The target was a putative restriction endonuclease from Thermoflexibacter ruber.

Target sequence: MHYRDEFSVLPQLSLELSGEKIIPDISIFPLMEYNWLFDEVRLTQPPLIVIEILSPKQSIDDLTDKISIYLNSGVKSYWVVIPTFKTIHIIYGNKQTATFLSGKIKDPATGVEIDMDEIFR

Starting binder sequence: MTPEELDELFDAFLDHMEREGVRIESELELRFRFRFARVLARLNGITDEEFEAVFRRFLRRLDARFGPEYLEMFDR

In silico complex, binder last:
């Protein structure tokens, strides 16, 4: 069954987490009222999930340096997506790591599910 | 979320990209971001058809601001 209307998924949302100004590629929140999102207010509430996608001009260190910022600020899961290797690495809890290479994945901290085979064709 | 609400978020993101100089830099990156965002949009209750329409409107706006390369890349 599709998880329609269970979460709010927001691209390129400006956040302020633990005093750091950050704009992750994707933020996932519990379902919330949409009109709040257009006030252009920098959000201080941590998302459930932050997703960062490695781009050609970034190093892996650019993404792994953010692990403590996200997790210590209250983000439950930090997804590091590496398109050239077709992998998703989920860092959660006390820096535990789950790595996924294909198929359906379930986020260990939140239960959000996606199908990697629809992403990495 | 509605497709109209997502379109408004893409407008805000376009303004952010212009202000910060952020670009999508390759066909591979564009296709990957489209597919990933499409899967995630289903969590917002947006169908694949609705998402592609919104994404193409976003690409037309990118082309208008940054030069006409994004729709051609996407349609290859």
């Amino acid at each position: 069954m599709h998880y329609r209307d269970e979460f709010s998924v927001l691209p390129q949302l400006s956040l302020e987490l633990s005093g750091e100004k950050i704009i992750p590629d994707i933020s996932i929140f519990p379902l919330m009222e949409y009109n709040w999102l257009f006030d252009e207010v920098r959000l201080t509430q941590p998302p459930l999930i932050v997703i960062e996608i490695l781009s050609p001009k970034q190093s892996i260190d650019d993404l792994t340096d953010k692990i403590s910022i996200y997790l210590n600020s209250g983000v439950k899961s930090y997804w590091v997506v590496i398109p050239t290797f077709k992998t998703i690495h989920i860092i959660y809890g006390n820096k535990q790591t789950a790595t996924f290479l294909s198929g359906k994945i379930k986020d260990p901290a939140t239960g959000v599910e996606i199908d990697m085979d629809e992403i990495f064709r | 979320m509605t497709p109209e609400e997502l379109d408004e978020l893409f407008d805000a993101f376009l303004d952010h990209m212009e202000r910060e100089g952020v670009r999508i830099e390759s066909e591979l990156e564009l296709r990957f971001r489209f597919r990933f965002a499409r899967v995630l949009a289903r969590l917002n209750g947006i169908t694949d058809e609705e998402f592609e329409a919104v994404f193409r409107r976003f690409l037309r706006r990118l082309d208008a601001r940054f030069g006409p390369e994004y729709l051609e890349m996407f349609d290859r």

All structures and binding outcomes here were predicted by computation, and none was measured.

## Mutant 1

With p.Leu9Ile, p.Glu29Leu and p.Phe32Ala, the binder was predicted to bind worse than the parent sequence, meaning the best design so far, here the starting one. Binder Leu9 had rested against target Leu10, Tyr34 and Phe38, while Glu29 only grazed the target. Binder Phe32 had sat in a hydrophobic patch of target Ile53, Val81, Pro83, Ile119 and Phe120. The mutant could not be placed reliably. Trading that ring for a methyl group was a plausible cause, although three simultaneous swaps left the blame uncertain.

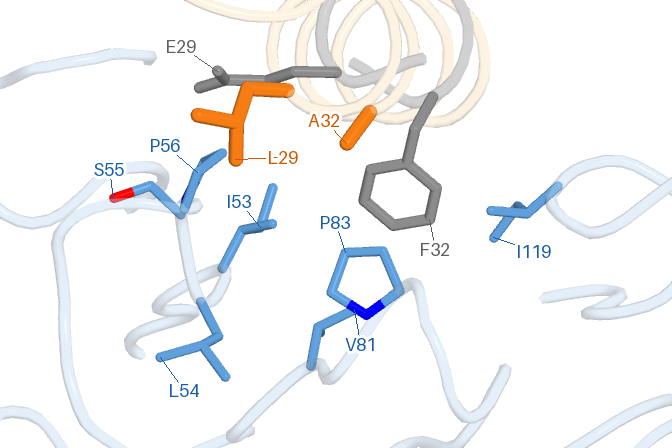
Swaps p.Phe32Ala and p.Glu29Leu, laid onto the earlier pose near target Ile53, Pro56 and Val81, with old side chains gray, new ones orange and target residues blue. Dashes in these pictures mark polar contacts in a single prediction; the text counts only contacts that most of the models share.

## Mutant 2

The modelled interaction got weaker with p.Phe32Arg and p.Arg38Trp, and no dependable pose emerged. Binder Arg38 had merely brushed target Glu118, so suspicion fell mainly on position 32. A charged arginine would be costly to bury among the nonpolar side chains that had surrounded the phenylalanine.

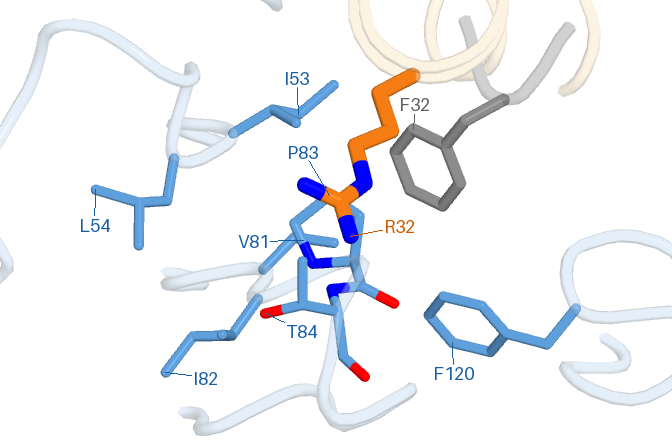
Swap p.Phe32Arg, laid onto the earlier pose beside target Ile53, Val81, Pro83 and Phe120.

## Mutant 3

Combining p.Glu5Gly with p.Arg38Val gave a mutant predicted to bind worse, with an uncertain placement. Binder Glu5 had leaned on target Tyr34, and glycine has no side chain to offer there. Glycine and valine are also poorer helix formers than the residues they replaced, so the binder's first two helices may have suffered.

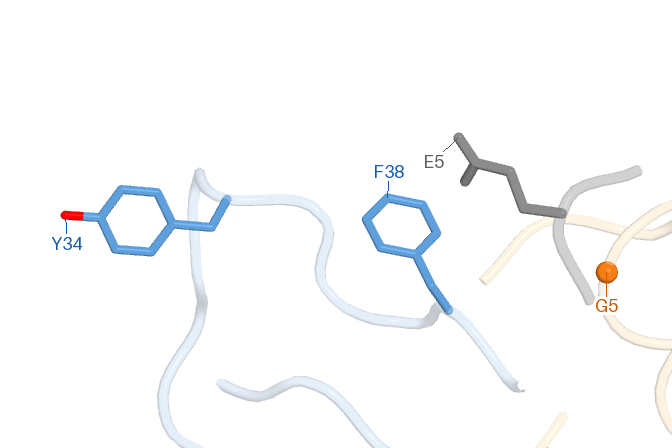
Swap p.Glu5Gly with target Tyr34 and Phe38.

## Mutant 4

The swaps p.Leu9Val and p.Arg38Glu weakened the modelled interaction and left its geometry unresolved. A shorter valine may have failed to reach target Leu10, Tyr34 and Phe38 as the leucine had. Alternatively, the new glutamate may have been repelled by nearby target Glu118.

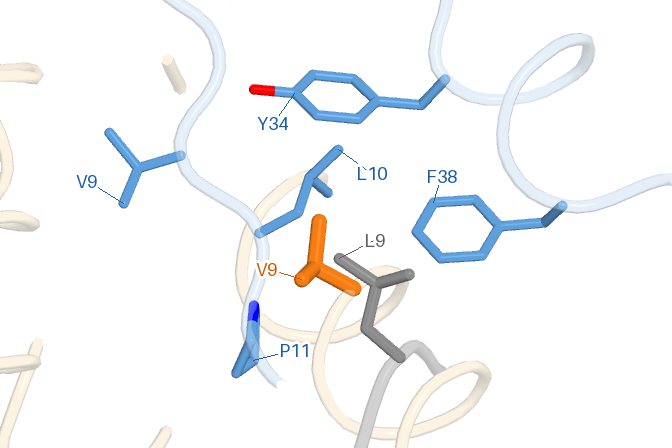
Swap p.Leu9Val with target Leu10, Tyr34 and Phe38.

## Mutant 5

A mutant carrying p.Phe36Val, p.Arg38Glu and p.Leu43Val was predicted to bind worse. Binder Phe36 had covered target Ile26, Ile51, Ile53, Val81 and Ile119, and binder Leu43 had touched target Tyr3 and Val9. No trustworthy pose remained to inspect, but shrinking two hydrophobic side chains on one face of the second helix probably left gaps. The charge reversal could also have contributed.

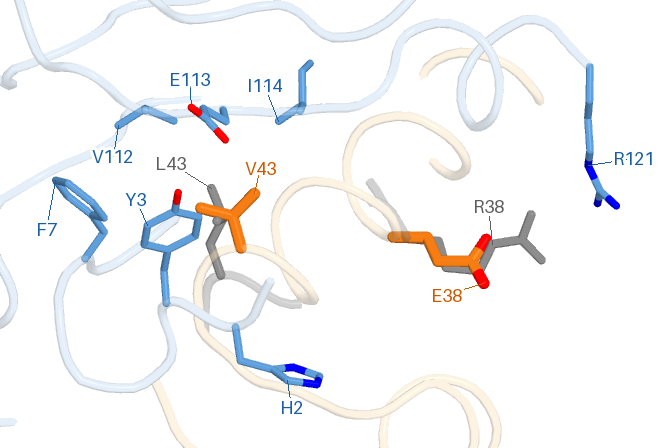
Swaps p.Leu43Val and p.Arg38Glu near target Tyr3, Phe7, Val112 and Arg121.

## Mutant 6

After p.Met1Leu, p.Arg33Asn and p.Arg35Leu, the modelled interaction was weaker and the binder's position doubtful. Binder Arg33 had formed a salt bridge with target Asp25, which a short, neutral asparagine could not reproduce. Binder Arg35 had lain against target Ile119, whereas Met1 had made only glancing contact. The effects could not be separated, and the starting design remained the parent sequence.

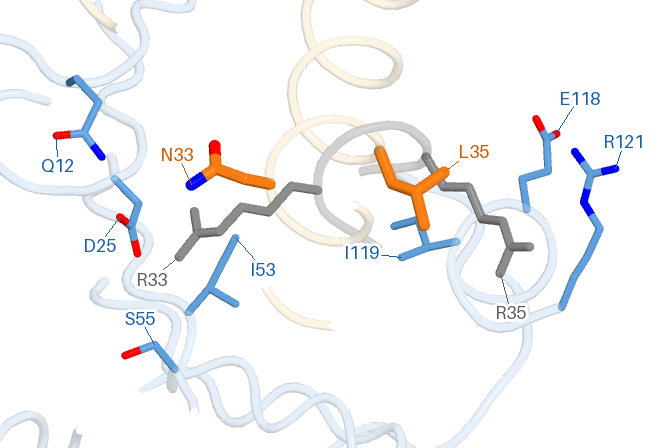
Swaps p.Arg33Asn and p.Arg35Leu, laid onto the earlier pose near target Asp25 and Ile119.

## Mutant 7

With p.Phe13Tyr, p.Val54Ala and p.Glu69Val, the binder was predicted to bind far better, and this mutant became the parent sequence. The swapped residues explained little: Tyr13 lay against target Gln12 just as the phenylalanine had, and positions 54 and 69 made no lasting contact before or after.

Elsewhere, binder Arg35 gained a hydrogen bond to the backbone of target Arg121, binder Leu43 formed a backbone hydrogen bond with target Glu6, and binder Leu40 exchanged target Val9 for Ile51. A few other contacts lapsed. The swaps may have altered how the helices settled, but none could be credited individually.

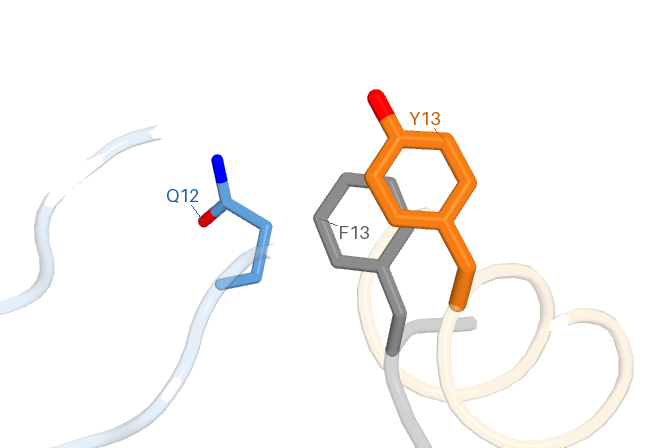
Swap p.Phe13Tyr beside target Gln12.

## Mutant 8

On its own, p.Leu43Arg made the modelled interaction much weaker. Binder Leu43 had nestled against target Phe7, Val9 and Val112, with backbone hydrogen bonds to Glu6 and Phe7. The arginine gave these up for a salt bridge to target Asp5 and a hydrogen bond to the backbone of Glu113. Polar contacts must compete with water, and these apparently did not repay the lost packing and backbone pairing.

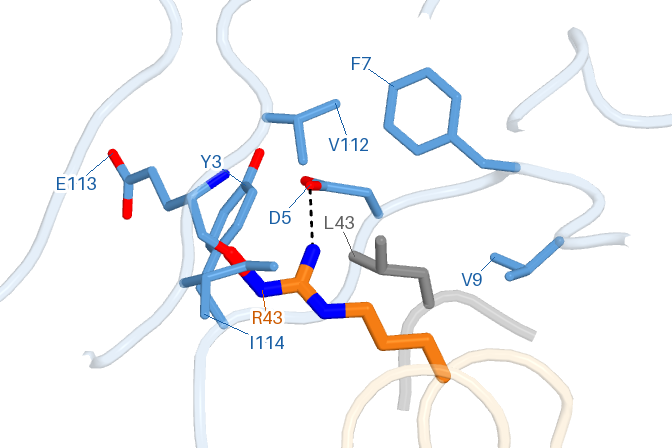
Swap p.Leu43Arg among target Asp5, Phe7, Val9, Val112 and Glu113.

## Mutant 9

Together, p.Glu5Asp, p.Glu8Ala and p.Asp48Asn yielded a mutant predicted to bind far worse. Both binder glutamates had touched and hydrogen-bonded to target Tyr34. Asp5 kept only the packing, Ala8 lost contact altogether, and Asn48 lost a marginal contact with target Tyr3. The backbone bond from binder Leu43 to target Glu6 also disappeared. In this pose, the longer side chains probably helped hold the first helix against Tyr34.

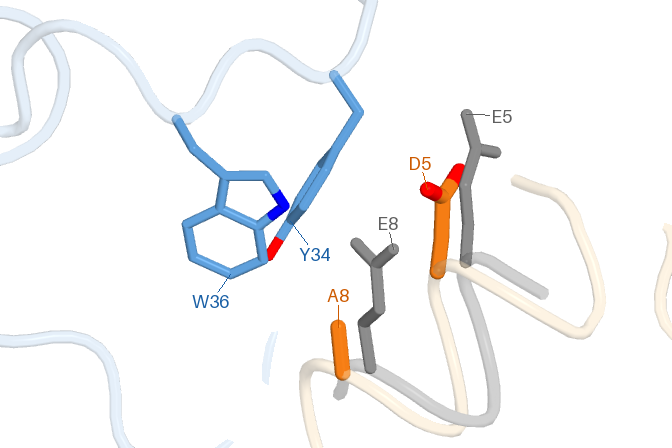
Swaps p.Glu5Asp and p.Glu8Ala near target Tyr34 and Trp36.

## Mutant 10

The pair p.Arg33Tyr and p.Arg57Ala made the modelled interaction much stronger, and both swaps were carried forward. In the parent sequence, binder Arg33 had only skimmed target Ile53. Tyr33 lay against target Val9, Leu10, Pro11 and Ile26 and hydrogen-bonded to the backbone of Val9. Tyrosine suits such a site because its ring covers nonpolar surface while its hydroxyl satisfies an exposed backbone group.

The pose shifted too: binder Met1 and Glu5 left target Tyr34, while binder Ala12 met target Phe38 and binder Tyr13 met target Leu10. Position 57 had no stable contact in either form, making Tyr33 the likelier contributor, though it was never tested alone.

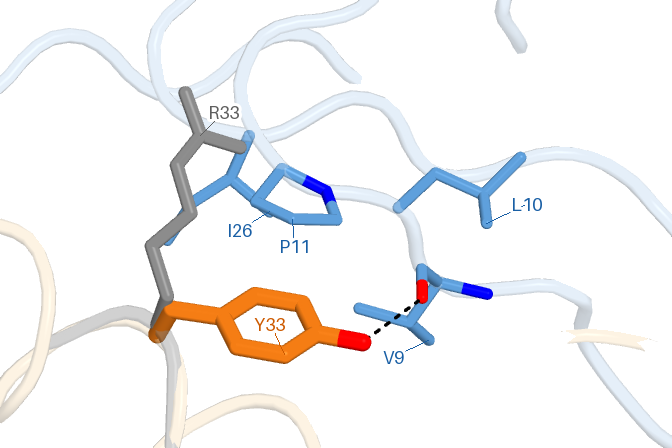
Swap p.Arg33Tyr with target Val9, Leu10, Pro11 and Ile26, the old binder laid onto the new pose.

## Mutant 11

The mutant with p.Glu8Ile, p.His16Phe and p.Ile24Leu was predicted to bind much worse. Binder His16 had touched target Leu13, Ser14 and Phe38 and hydrogen-bonded to the backbone of Ser14. Phenylalanine cannot make that bond, and it touched only target Gln12. Position 24 lost target Pro11, and position 8 moved from target Tyr34 to Phe38. The pose slid, undoing the recent contacts of binder Ala12 and Tyr13. Added hydrophobicity seemed a poor substitute for a specific fit.

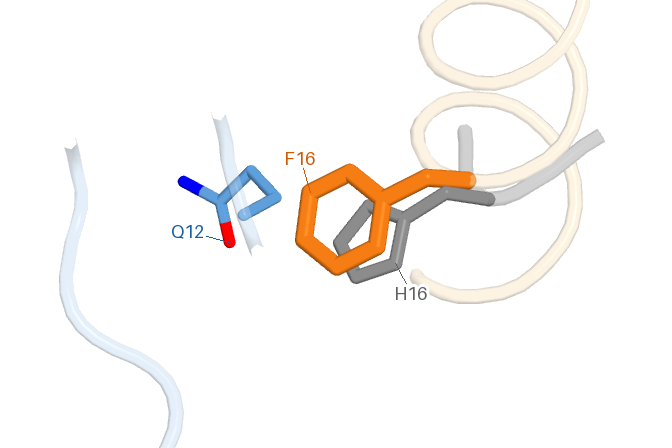
Swap p.His16Phe beside target Gln12, the old binder laid onto the new pose.

## Mutant 12

Introducing p.Glu20Thr and p.Val22Lys greatly weakened the modelled interaction, leaving no credible pose. Binder Glu20 had hydrogen-bonded to target Ser14, and binder Val22, in the loop after the first helix, had rested on target Ile23. Threonine may have been too short to keep the bond, and lysine would have set a charge beside a nonpolar partner.

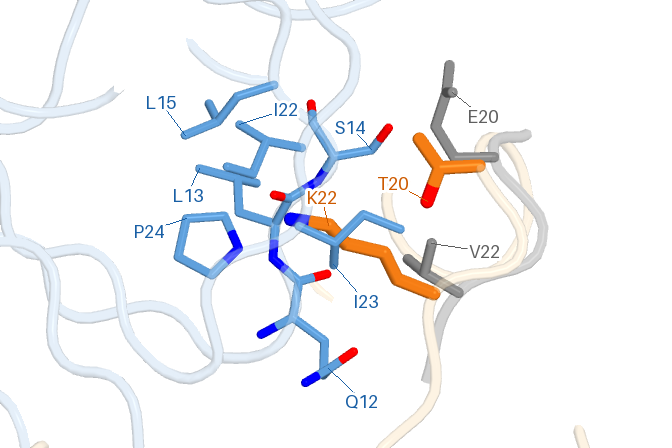
Swaps p.Val22Lys and p.Glu20Thr, laid onto the earlier pose near target Ser14 and Ile23.

## Mutant 13

With p.Phe32Val and p.Arg35Met, the binder was predicted to bind far worse and could not be positioned with confidence. Valine is nonpolar but was probably too small to span the patch that Phe32 had covered, from target Ile53 to Phe120. Methionine also lacks the donor groups of binder Arg35, which had hydrogen-bonded to the backbone of target Ile119.

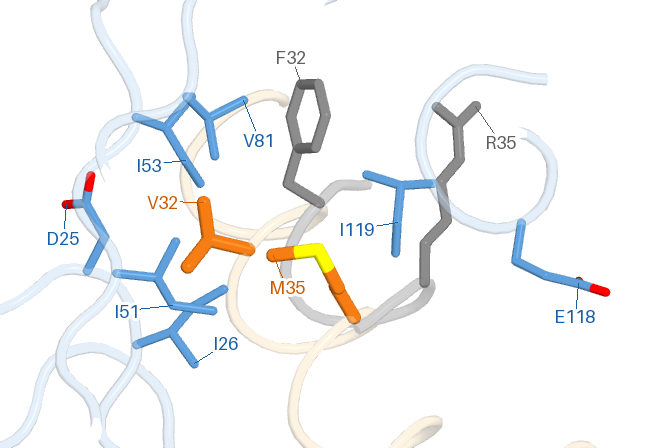
Swaps p.Phe32Val and p.Arg35Met, laid onto the earlier pose near target Ile53, Val81 and Ile119.

## Mutant 14

The modelled interaction got much weaker with p.Glu8Asn, p.Leu28Phe and p.Leu43Asn, and the binder adopted a different pose. Binder Leu28 had fitted against target Ile53, Ser55 and Pro83, whereas the phenylalanine met only Pro56. Position 43 left target Phe7 for Lys95, and position 8 lost target Tyr34. Extra bulk at one end of the second helix and polarity at the other may both have unseated it.

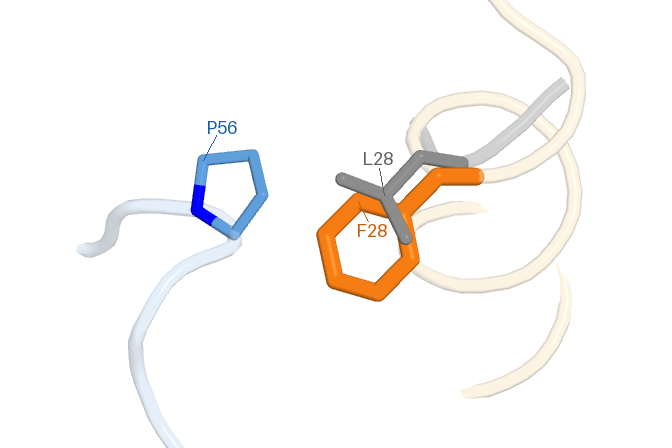
Swap p.Leu28Phe beside target Pro56, the old binder laid onto the new pose.

## Mutant 15

A mutant with p.Phe32Met and p.Ala37Leu was predicted to bind much worse, and it sat differently on the target. Met32 left the hydrophobic patch for target Leu54, Ser55 and Pro56. Binder Ala37 had lain against target Val9, but the leucine only grazed His89. Flexible methionine may have filled the patch less well than a flat ring, or leucine may have been too large beside Val9.

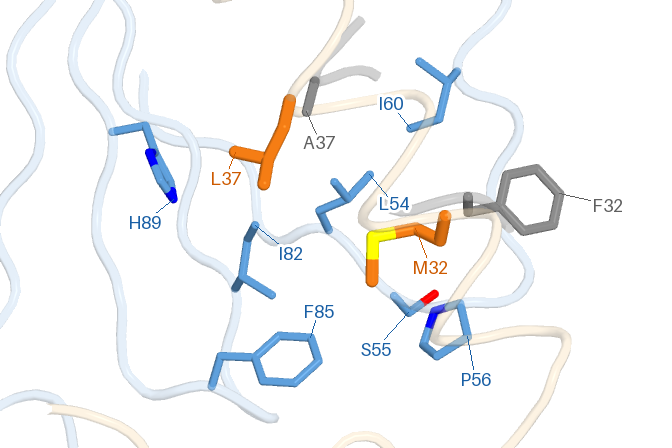
Swaps p.Phe32Met and p.Ala37Leu near target Leu54, Ser55, Pro56 and His89, the old binder laid onto the new pose.

## Mutant 16

The single swap p.Leu40Phe strengthened the modelled interaction, and the mutant became the parent sequence. Binder Leu40 had touched target Val9, Ile28 and Ile114. Phe40 kept the first two, gave up Ile114 and reached Phe7, Ile49 and Val112, while binder Leu9 picked up target Ser8. The larger ring appeared to fill a hydrophobic hollow that leucine had only partly occupied.

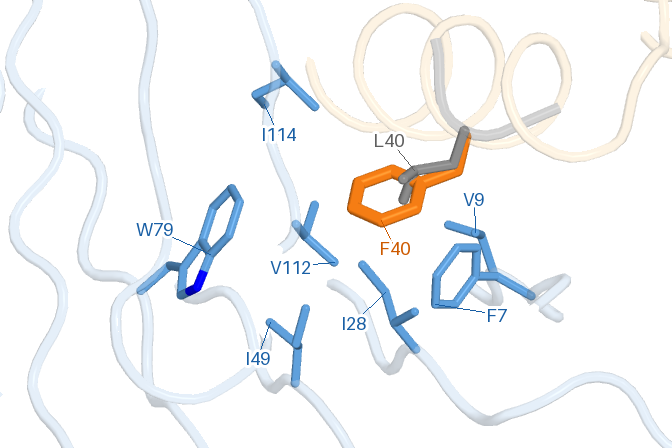
Swap p.Leu40Phe among target Phe7, Val9, Ile28, Ile49 and Val112.

## Mutant 17

With p.Leu43Ile, the binder was predicted to bind about as well as before, and the swap was not kept. Isoleucine rested on target Phe7 just as leucine had. Set beside the arginine result, this suggested that nonpolar character mattered more here than exact branching.

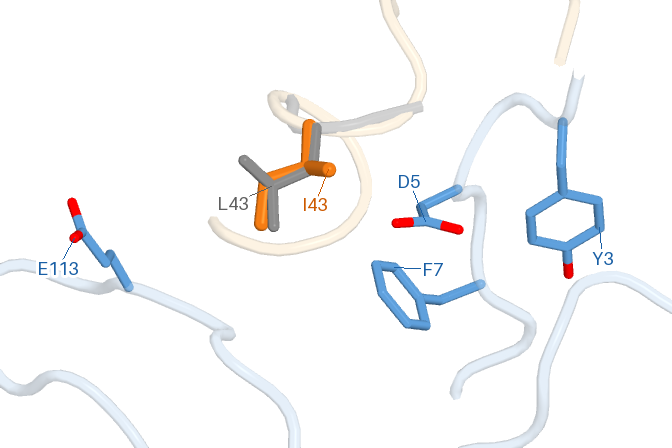
Swap p.Leu43Ile near target Tyr3, Asp5, Phe7 and Glu113.

## Mutant 18

The swap p.Arg35Gln left the modelled interaction essentially unchanged, so the parent sequence stayed. Glutamine still lay against target Ile119 but lost the hydrogen bond to its backbone. Meanwhile, binder Arg38 gained a salt bridge and a hydrogen bond with target Glu118, and binder Val39 reached Ile119, perhaps compensating. This tolerance hinted that position 32 had been the larger problem in mutant 13.

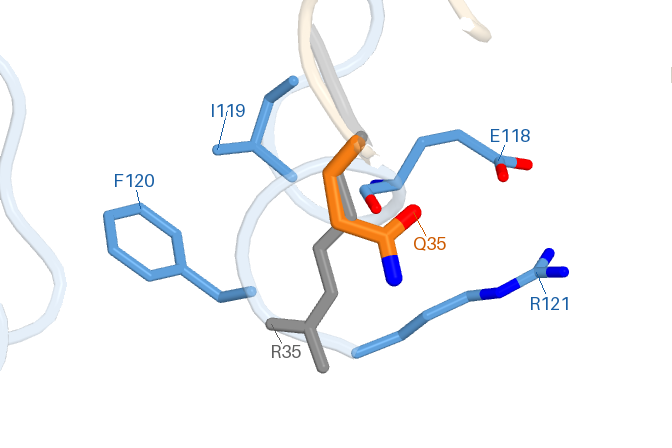
Swap p.Arg35Gln near target Glu118, Ile119, Phe120 and Arg121.

## The resulting design

Mutant 16 was the best overall and was predicted to bind far better than the start. It carried p.Phe13Tyr, p.Arg33Tyr, p.Leu40Phe, p.Val54Ala, p.Arg57Ala and p.Glu69Val.

Final binder sequence: MTPEELDELFDAYLDHMEREGVRIESELELRFYFRFARVFARLNGITDEEFEAAFRAFLRRLDARFGPVYLEMFDR

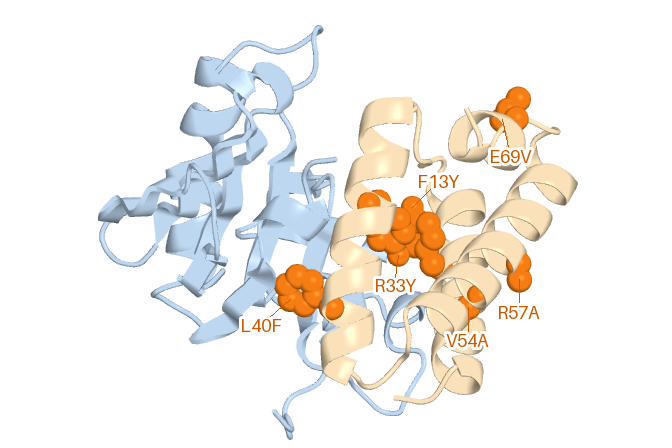
The whole final complex, with the target pale blue, the binder pale orange and side chains that differ from the start as orange spheres.

## What the target wanted

The predictions favored a row of aromatic side chains on the binder's second helix, laid across the target's hydrophobic strands. Phe32 covered target Ile53, Val81 and Phe120, Phe36 covered Ile26, Ile51 and Trp79, and Phe40 reached Phe7, Ile28 and Ile49. Tyr33 added both packing and a backbone hydrogen bond at target Val9. Around these, the favored designs had leucine at binder position 28, a small alanine at 37, leucine or isoleucine at 43, and arginine or glutamine at 35.

The first helix and its following loop supplied a more polar edge. Binder Tyr13 hydrogen-bonded to the backbone of target Pro11 and Gln12, and His16 to that of Ser14, with Glu20 alongside. Binder Val22 and Ile24 provided nonpolar contacts with target Ile23 and Pro11.

The predictions argued against a charged arginine at binder position 43. Less directly, because those swaps came in groups, they also disfavored replacing Phe32, shrinking Phe36, enlarging positions 28 or 37, and removing the hydrogen-bonding side chains at 16 and 20.